# Substitutions in a nanobody against a thioredoxin domain-containing protein

The target is a thioredoxin domain-containing protein from Bacilli: MKSIVVYGAKWCSYCKKLENWLVDNEHNYEFKDIDNEVNNQELNTYDAHGIPFIIIKDNDTKHTIEGFNPEQIKNVINS

The starting nanobody, numbered sequentially like the target: EVQLVESGGGLVQAGGSLRLSCAASGSNFAPRIMGWYRQAPGKQRVVVASISHDGSTDYSNSVKGRFTISRDNAKNTVYLQMNSLKPEDTAVYYCWLEGVGGRDYWGQGTQVTVSS

Here is the predicted structure of the unmutated complex.
Amino acid sequence: MKSIVVYGAKWCSYCKKLENWLVDNEHNYEFKDIDNEVNNQELNTYDAHGIPFIIIKDNDTKHTIEGFNPEQIKNVINS
Amino acid sequence: EVQLVESGGGLVQAGGSLRLSCAASGSNFAPRIMGWYRQAPGKQRVVVASISHDGSTDYSNSVKGRFTISRDNAKNTVYLQMNSLKPEDTAVYYCWLEGVGGRDYWGQGTQVTVSS
């Protein structure tokens, strides 16, 4: 079972688009708000350059996706 | 593709002020860091100021106290208020953001000319 974590912010329109897309496509996810300092520090450890930043874990494999990119998410989920 | 559209450059007398703005469009992300670089004739492009999404700022020593960077996260827009301009501030100013995969995105540049 794949898990999805989204780092984002309430002021980020692309983060809202991503959340709407995940809900519309019935994908469960955890949202981590980077206005929280702990979550922002976690994002820094990934060398991420923008939000939304998405982590998809599948057993021993971790995939990262930057930005609102539904096609990349679908490709990872269906792989 | 991300496109950066700069405005606000021009010719100004020493001691004067200019305000640059730069809007990011066509992106699918909100950048964590945006900023301004400048390139004087015959010199390398160097950082002027940067600002992160949480409002944290960093300035080169040559502009501290004279320039102020700010951003509007909802509009993905960065601003540079330049006060007390000096002839050595003459350069092409480039809007910059750090994007997906660590890729740098640059504007076309706007000329700032400070006459004595």
């Amino acid at each position: 079972m794949k898990s999805i974590v989204v780092y984002g912010a309430k002021w980020c329109s692309y983060c809202k688009k991503l959340e709407n897309w995940l809900v519309d496509n019935e994908h469960n996810y955890e949202f981590k708000d980077i206005d929280n300092e702990v979550n922002n520090q976690e994002l820094n450890t990934y060398d991420a350059h923008g939000i939304p930043f998405i982590i998809i874990k599948d057993n021993d494999t971790k995939h990262t996706i930057e930005g609102f990119n539904p096609e990349q998410i679908k490709n990872v989920i269906n792989s | 593709e991300v496109q950066l559209v700069e405005s606000g450059g021009g010719l100004v007398q020493a001691g004067g002020s200019l305000r640059l703005s730069c809007a990011a469009s066509g992106s699918n992300f909100a950048p964590r860091i945006m900023g301004w670089y400048r390139q004087a004739p015959g010199k390398q492009r160097v950082v002027v100021a940067s600002i992160s999404h949480d409002g944290s700022t960093d300035y080169s020593n040559s502009v501290k106290g004279r320039f102020t960077i700010s951003r509007d996260n909802a509009k993905n827009t960065v601003y540079l208020q330049m006060n007390s301009l000096k002839p050595e501030d003459t350069a092409v100013y480039y809007c910059w953001l750090e994007g997906v995969g660590g890729r740098d995105y640059w504007g076309q540049g706007t000329q700032v000319t400070v006459s004595s």

Nothing here was measured in a lab; structures and outcomes alike are computer predictions.

## Asn28Gly

Does Asn28Gly, in CDR1, strengthen the binder's hold? Yes, predicted binding improves. The starting design has no reliable pose, whereas Gly28 pairs its backbone with that of target Phe68 through a hydrogen bond. Losing the side chain may let the loop approach closely. This becomes the running best.

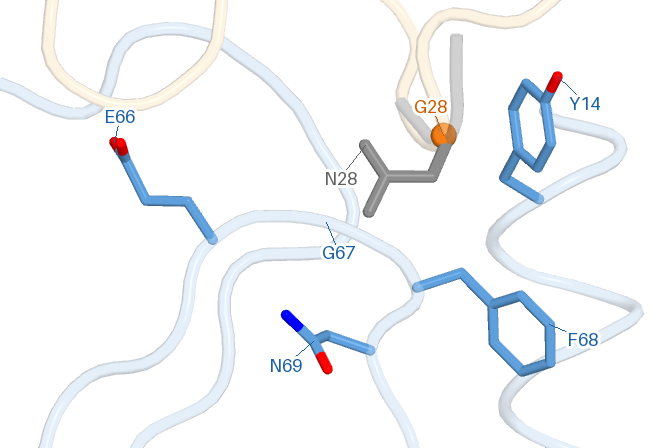
Asn28Gly near target Tyr14 and Phe68, with the old side chain gray, the new one orange and target residues blue. Only one of the repeated predictions is pictured each time, with dashes for its possible hydrogen bonds; some don't hold up in repeat predictions, and the text doesn't count them.

## Gly101Arg

Does Gly101Arg, in CDR3, make a weaker binder? Yes, a much weaker one is predicted. Gly101 hydrogen-bonds to target Glu66 through its backbone. Arginine might seem to suit that acid, but the pose becomes uncertain, perhaps because the loop needs glycine's flexibility.

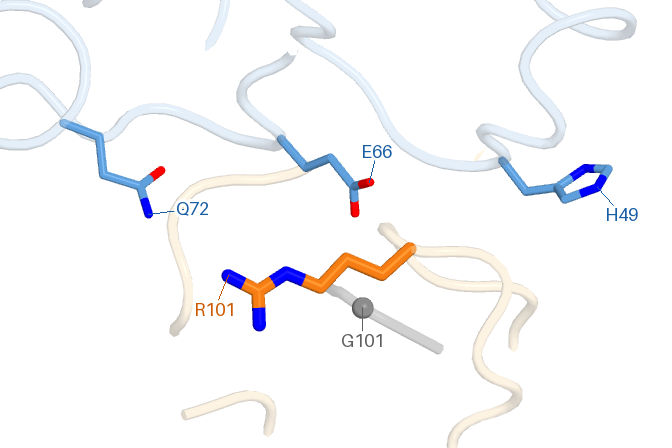
Gly101Arg near target His49 and Glu66.

## Ala30Ile

How does predicted affinity respond to Ala30Ile, in CDR1? It rises. The larger hydrophobic side chain keeps alanine's contact with target Trp11 and its backbone bond to Ile51, and also reaches Tyr14. The pose shifts too, bringing binder Phe29 against target Glu66 but breaking binder Arg32's backbone bond to His49, so the gain may not be purely local. Ile30 carries forward.

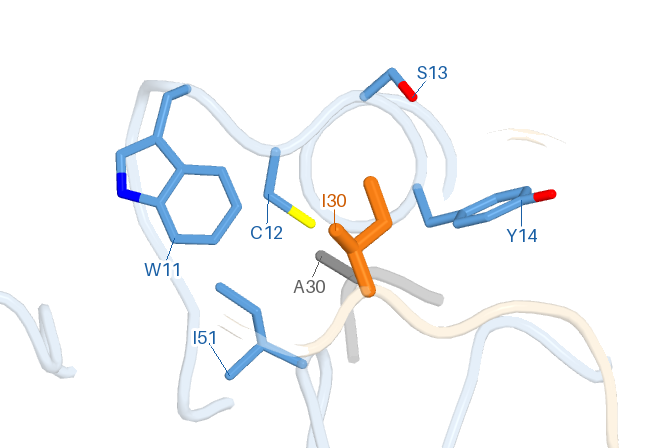
Ala30Ile near target Trp11, Tyr14 and Ile51.

## Gly102Ile/Tyr105Gln

Does this CDR3 pair bind more tightly or more loosely than the running best? Far more loosely, the prediction says, with no dependable pose. Gly102 only grazes target Asn40, while Tyr105 hydrogen-bonds to target Asp47 and rests against His49. Losing the aromatic ring or crowding the loop could each be responsible.

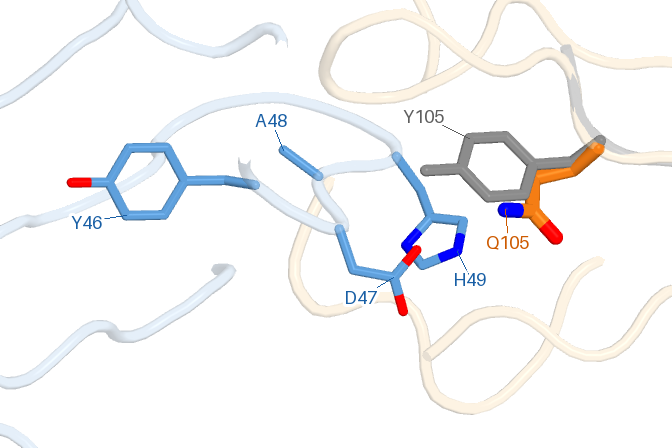
Tyr105Gln laid onto the earlier pose, near target Asp47 and His49.

## Gly28Leu/Leu97Ile

Does Gly28Leu/Leu97Ile improve or worsen predicted binding? It worsens it sharply, leaving the placement uncertain. Leucine adds bulk where Gly28 meets target Phe68, and isoleucine moves the branch point of a CDR3 side chain lying against target His49. Either could spoil a close fit.

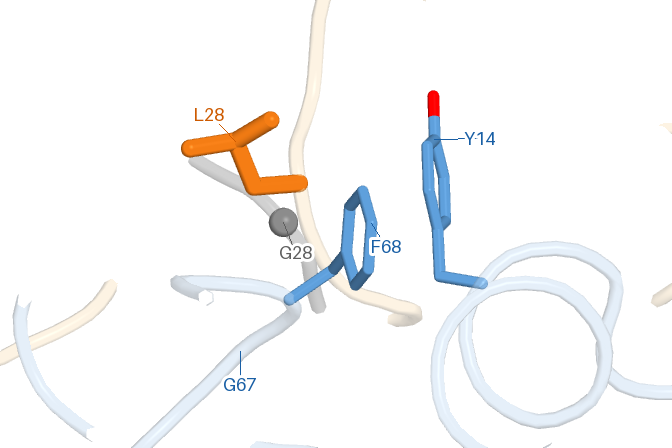
Gly28Leu near target Tyr14 and Phe68.

## Gly28Phe/His53Lys

Does Gly28Phe/His53Lys strengthen the hold? No, modelled binding is far weaker, and no clear pose emerges. Position 28 again gains bulk, while CDR2 loses a histidine that both touches and hydrogen-bonds to target Trp11. Flexible lysine may be a poor replacement for that ring, though the effects cannot be separated.

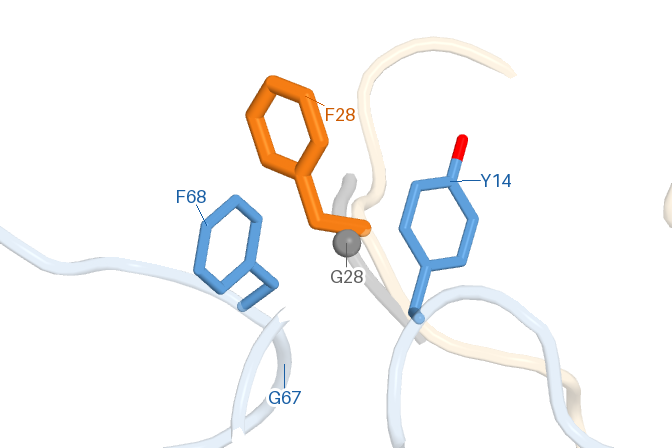
Gly28Phe near target Tyr14 and Phe68.

## Arg32Met/Val100Glu

Is Arg32Met/Val100Glu a weaker binder? Yes, much weaker in the prediction, with no trustworthy pose. In the running best, Arg32 lies against target Trp11 and Ile34, and Val100 nestles among target Leu43, Ala48 and Gly50. A charge in that nonpolar patch is a plausible cost, but the methionine may contribute.

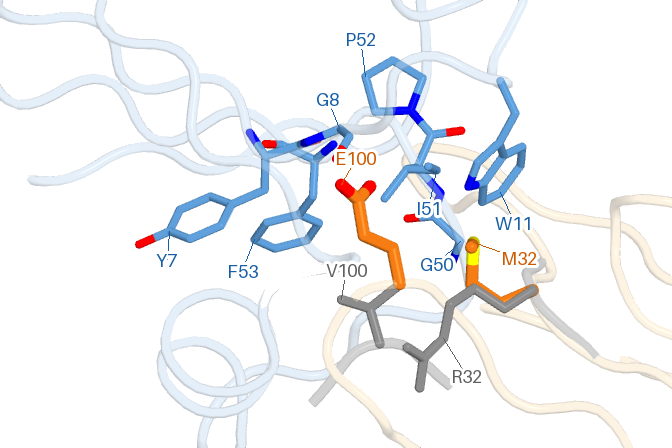
Arg32Met/Val100Glu laid onto the earlier pose, near target Trp11, Gly50 and Ile51.

## Gly101Phe/Gly102Ser

What happens to predicted affinity with Gly101Phe/Gly102Ser? It falls steeply, and the pose is unresolved. Gly101's backbone now hydrogen-bonds to target Asn40, which Gly102 brushes. Side chains here may prevent a turn that glycine makes easily.

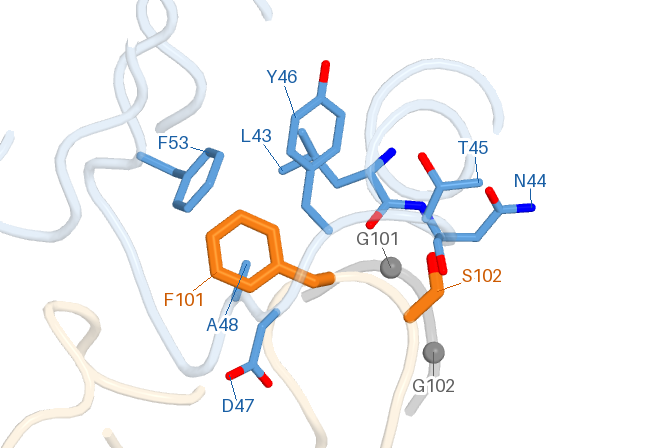
Gly101Phe/Gly102Ser laid onto the earlier pose, near target Leu43, Asn44 and Ala48.

## Phe29Tyr/Arg32Leu

Is this CDR1 pair a tighter or looser binder than the running best? Tighter, by prediction. Tyr29 keeps phenylalanine's contacts with target His49, Gly50 and Glu66. Leu32 keeps target Trp11 and Ile34 and adds Ile51, nonpolar company that plausibly suits leucine better than arginine. Binder Val100 also reaches target Ile34, while binder Gly101 loses a backbone bond to Asn40. Both substitutions are kept, with the credit undivided.

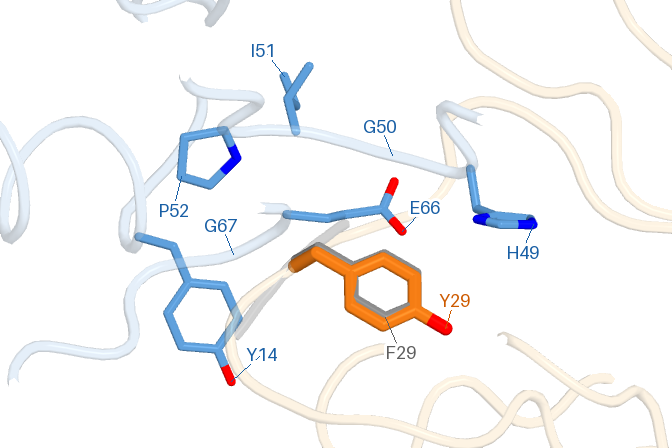
Phe29Tyr near target His49, Gly50 and Glu66.

## Ile30Ala/Ser52Arg

Does Ile30Ala/Ser52Arg help or hurt? It helps predicted binding. Ile30 by now offers only its backbone bond to target Ile51; alanine keeps that and regains Trp11. In CDR2, Arg52 just brushes target Asn44, where serine had no lasting contact.

The pose shifts, and binder Leu32 settles against target Leu43 and Ala48 and bonds to the His49 backbone, while binder Val2 and Leu97 leave His49. The best size at position 30 seems to depend on its surroundings. This is the new running best.

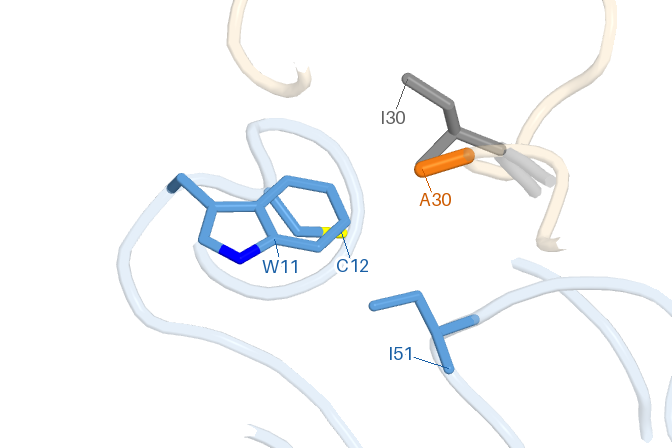
Ile30Ala near target Trp11 and Ile51.

## Leu32Ser/Gly102Met

Does Leu32Ser/Gly102Met tighten the grip? No, predicted binding drops heavily, with no convincing pose. Small, polar serine probably cannot fill leucine's place against target Leu43, Ala48, His49 and Gly50. Methionine also adds bulk where Gly102 skims target His49.

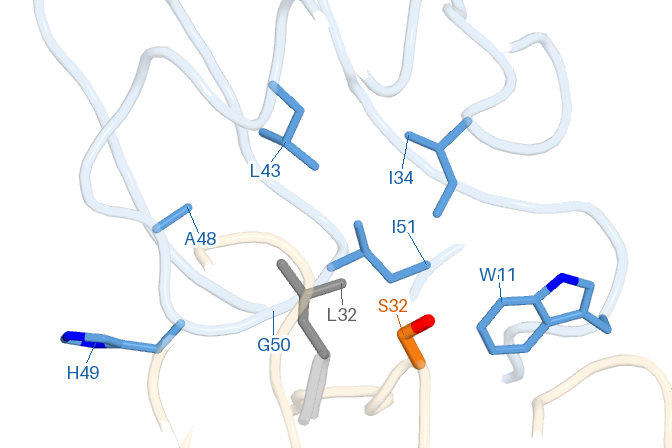
Leu32Ser near target Leu43, Ala48 and His49.

## Gly99Arg

Does Gly99Arg, in CDR3, weaken the binder? Yes, greatly, according to the prediction. Arginine presses against target His49, which glycine hardly reaches, but binder Tyr29, Asp54 and Val100 lose their contacts with target Gly50, Asn40 and Glu66, respectively. The local gain seems to unsettle the wider interface.

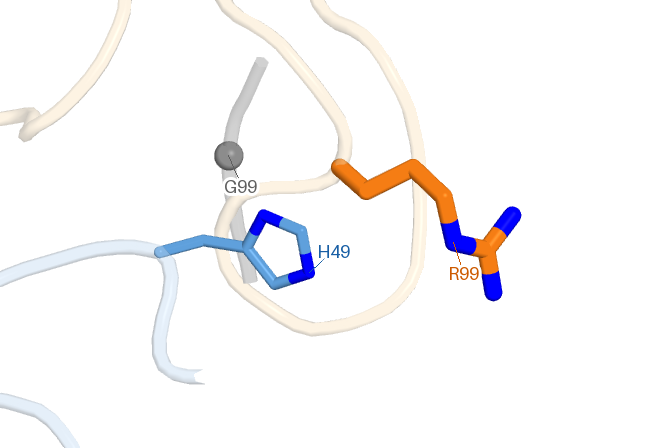
Gly99Arg beside target His49.

## Gly28Asp/Gly102Thr

Where does predicted affinity go with Gly28Asp/Gly102Thr? Far down. Asp28 keeps the backbone bond to target Phe68 and also leans on that residue, while Thr102 loses glycine's faint touch on target His49. The contacts do not explain so large a drop; replacing either glycine may strain its loop.

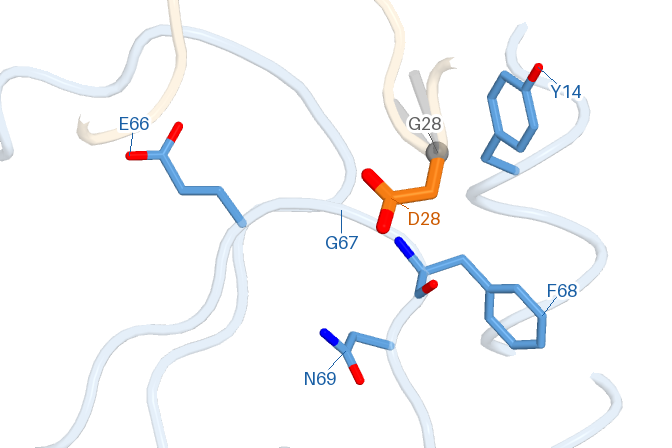
Gly28Asp near target Tyr14 and Phe68.

## Leu32Thr/Glu98Leu

Does Leu32Thr/Glu98Leu bind more tightly or more loosely? More loosely, as modelled. Thr32 keeps the backbone bond to target His49 and adds another through its hydroxyl, but no longer reaches Leu43 or Ala48. In CDR3, Leu98 touches target His49 as glutamate does. The extra hydrogen bonding may not repay the lost hydrophobic contact.

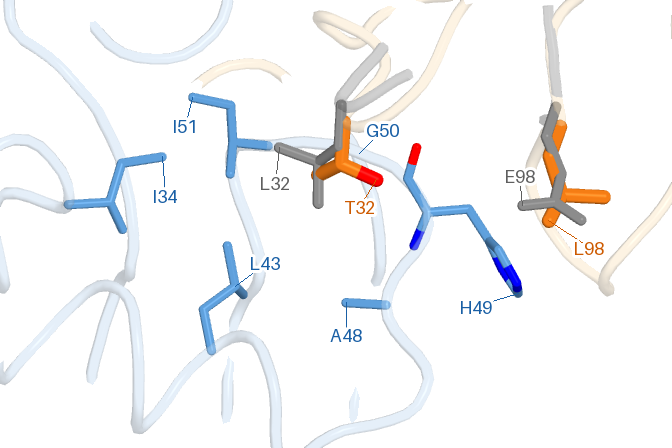
Leu32Thr/Glu98Leu near target Leu43, Ala48 and His49.

## Pro31Gln/Asp54Pro

Is predicted binding better or worse with Pro31Gln/Asp54Pro? Much worse. Gln31, like proline, only skims target His49 and Gly50. In CDR2, Pro54 gives up aspartate's hydrogen bond to target Asn40, and binder His53 loses its own bond to that residue. Removing one proline and adding another could reshape both loops.

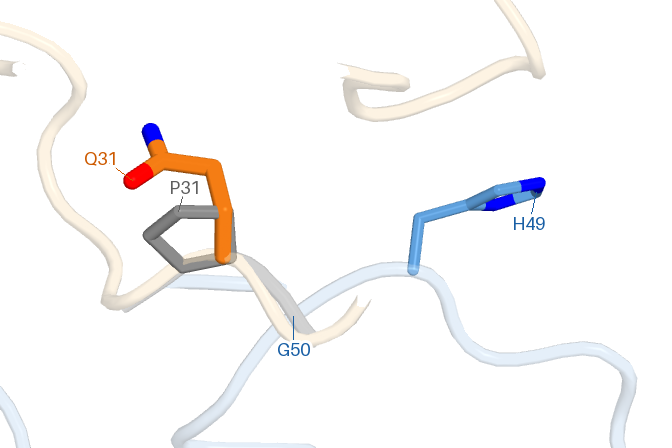
Pro31Gln near target His49 and Gly50.

## Pro31Asn

Does Pro31Asn alone strengthen the hold? No, the expected binding is far weaker. Position 31 still makes only glancing contacts, but the pose shifts, and binder Leu32 loses target Leu43, Ala48 and its backbone bond to His49. Proline's rigid ring probably holds its neighbor in place.

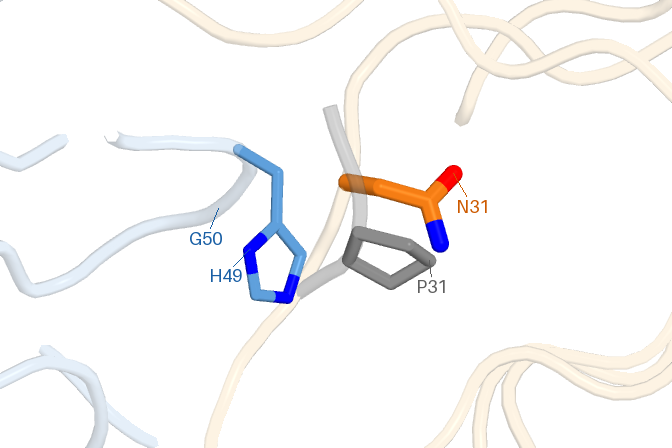
Pro31Asn near target His49 and Gly50.

## Ser27Thr/Asp54Thr

Does Ser27Thr/Asp54Thr make a weaker binder? No, a stronger one is predicted. Thr27 grazes target Tyr14 as serine does, and binder Gly28 gains a backbone hydrogen bond to that tyrosine, which may help. Thr54 gives up the bond to target Asn40, so that bond appears dispensable. Both substitutions carry forward.

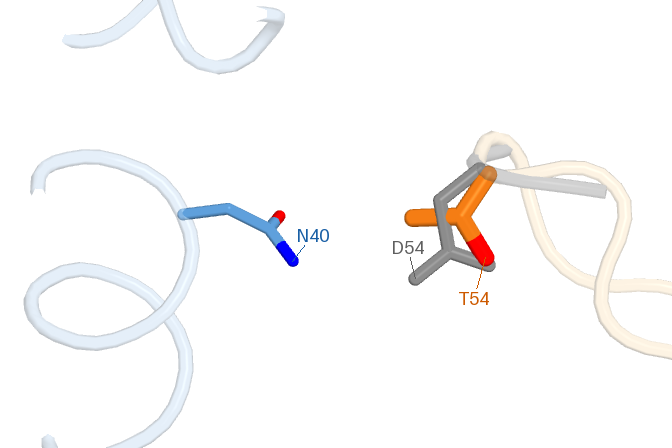
Asp54Thr beside target Asn40.

## Leu32Phe/Gly102Asp

How does Leu32Phe/Gly102Asp change predicted affinity? It falls. Phe32 keeps leucine's contacts and adds target Ile34 and Ile51, while Asp102 hydrogen-bonds to target His49. Yet binder Tyr29 leaves target Gly50, and binder His53 loses its bond to Asn40. Either larger side chain may be displacing other parts of the binder.

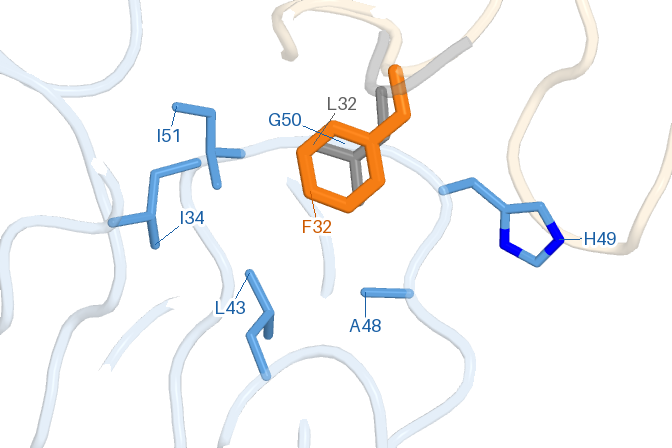
Leu32Phe near target Ile34, Leu43 and Ile51.

## The resulting design

The best design overall carries Ser27Thr/Asn28Gly/Phe29Tyr/Arg32Leu/Ser52Arg/Asp54Thr, with alanine restored at position 30. Its predicted binding is far better than the starting design's, and its interface is modelled with confidence.

Its sequence: EVQLVESGGGLVQAGGSLRLSCAASGTGYAPLIMGWYRQAPGKQRVVVASIRHTGSTDYSNSVKGRFTISRDNAKNTVYLQMNSLKPEDTAVYYCWLEGVGGRDYWGQGTQVTVSS

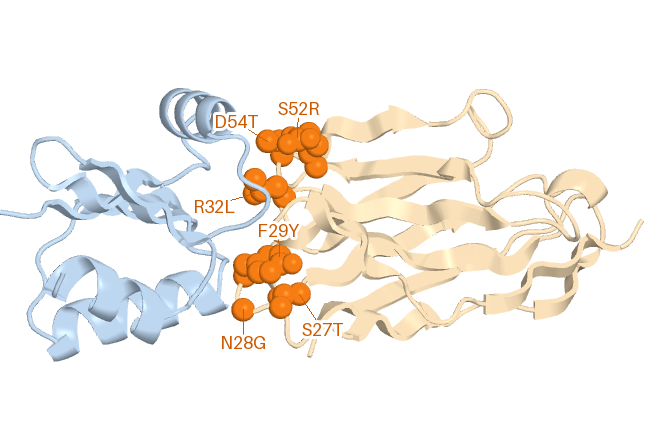
The final complex, with the target pale blue, the binder pale orange and side chains that differ from the start as orange spheres.

## What this target wants

The predictions favor a CDR1 that lies close enough to bond through its backbone: binder Gly28 to target Tyr14 and Phe68, Ala30 to Ile51, and Leu32 to His49. That goes with glycine at 28, an aromatic ring at 29 against target Gly50, a nonpolar residue at 30 against Trp11, and proline at 31. At 32 they favor a medium-sized hydrophobic side chain reaching target Leu43 and Ala48, although every alternative there came with a second substitution.

Beyond CDR1, binder His53 lays its ring against target Trp11 and Ile34 and hydrogen-bonds to Asn40, and framework Asn73 also touches Trp11. In CDR3, Glu98 meets target His49 and Val100 meets Glu66.

The predictions argue against arginine at binder positions 99 and 101, and against giving up Pro31. Every design replacing Gly28 or Gly102 also fares worse, though neither is replaced alone. Above all, they favor preserving loop shape over adding a local contact that costs others across the interface.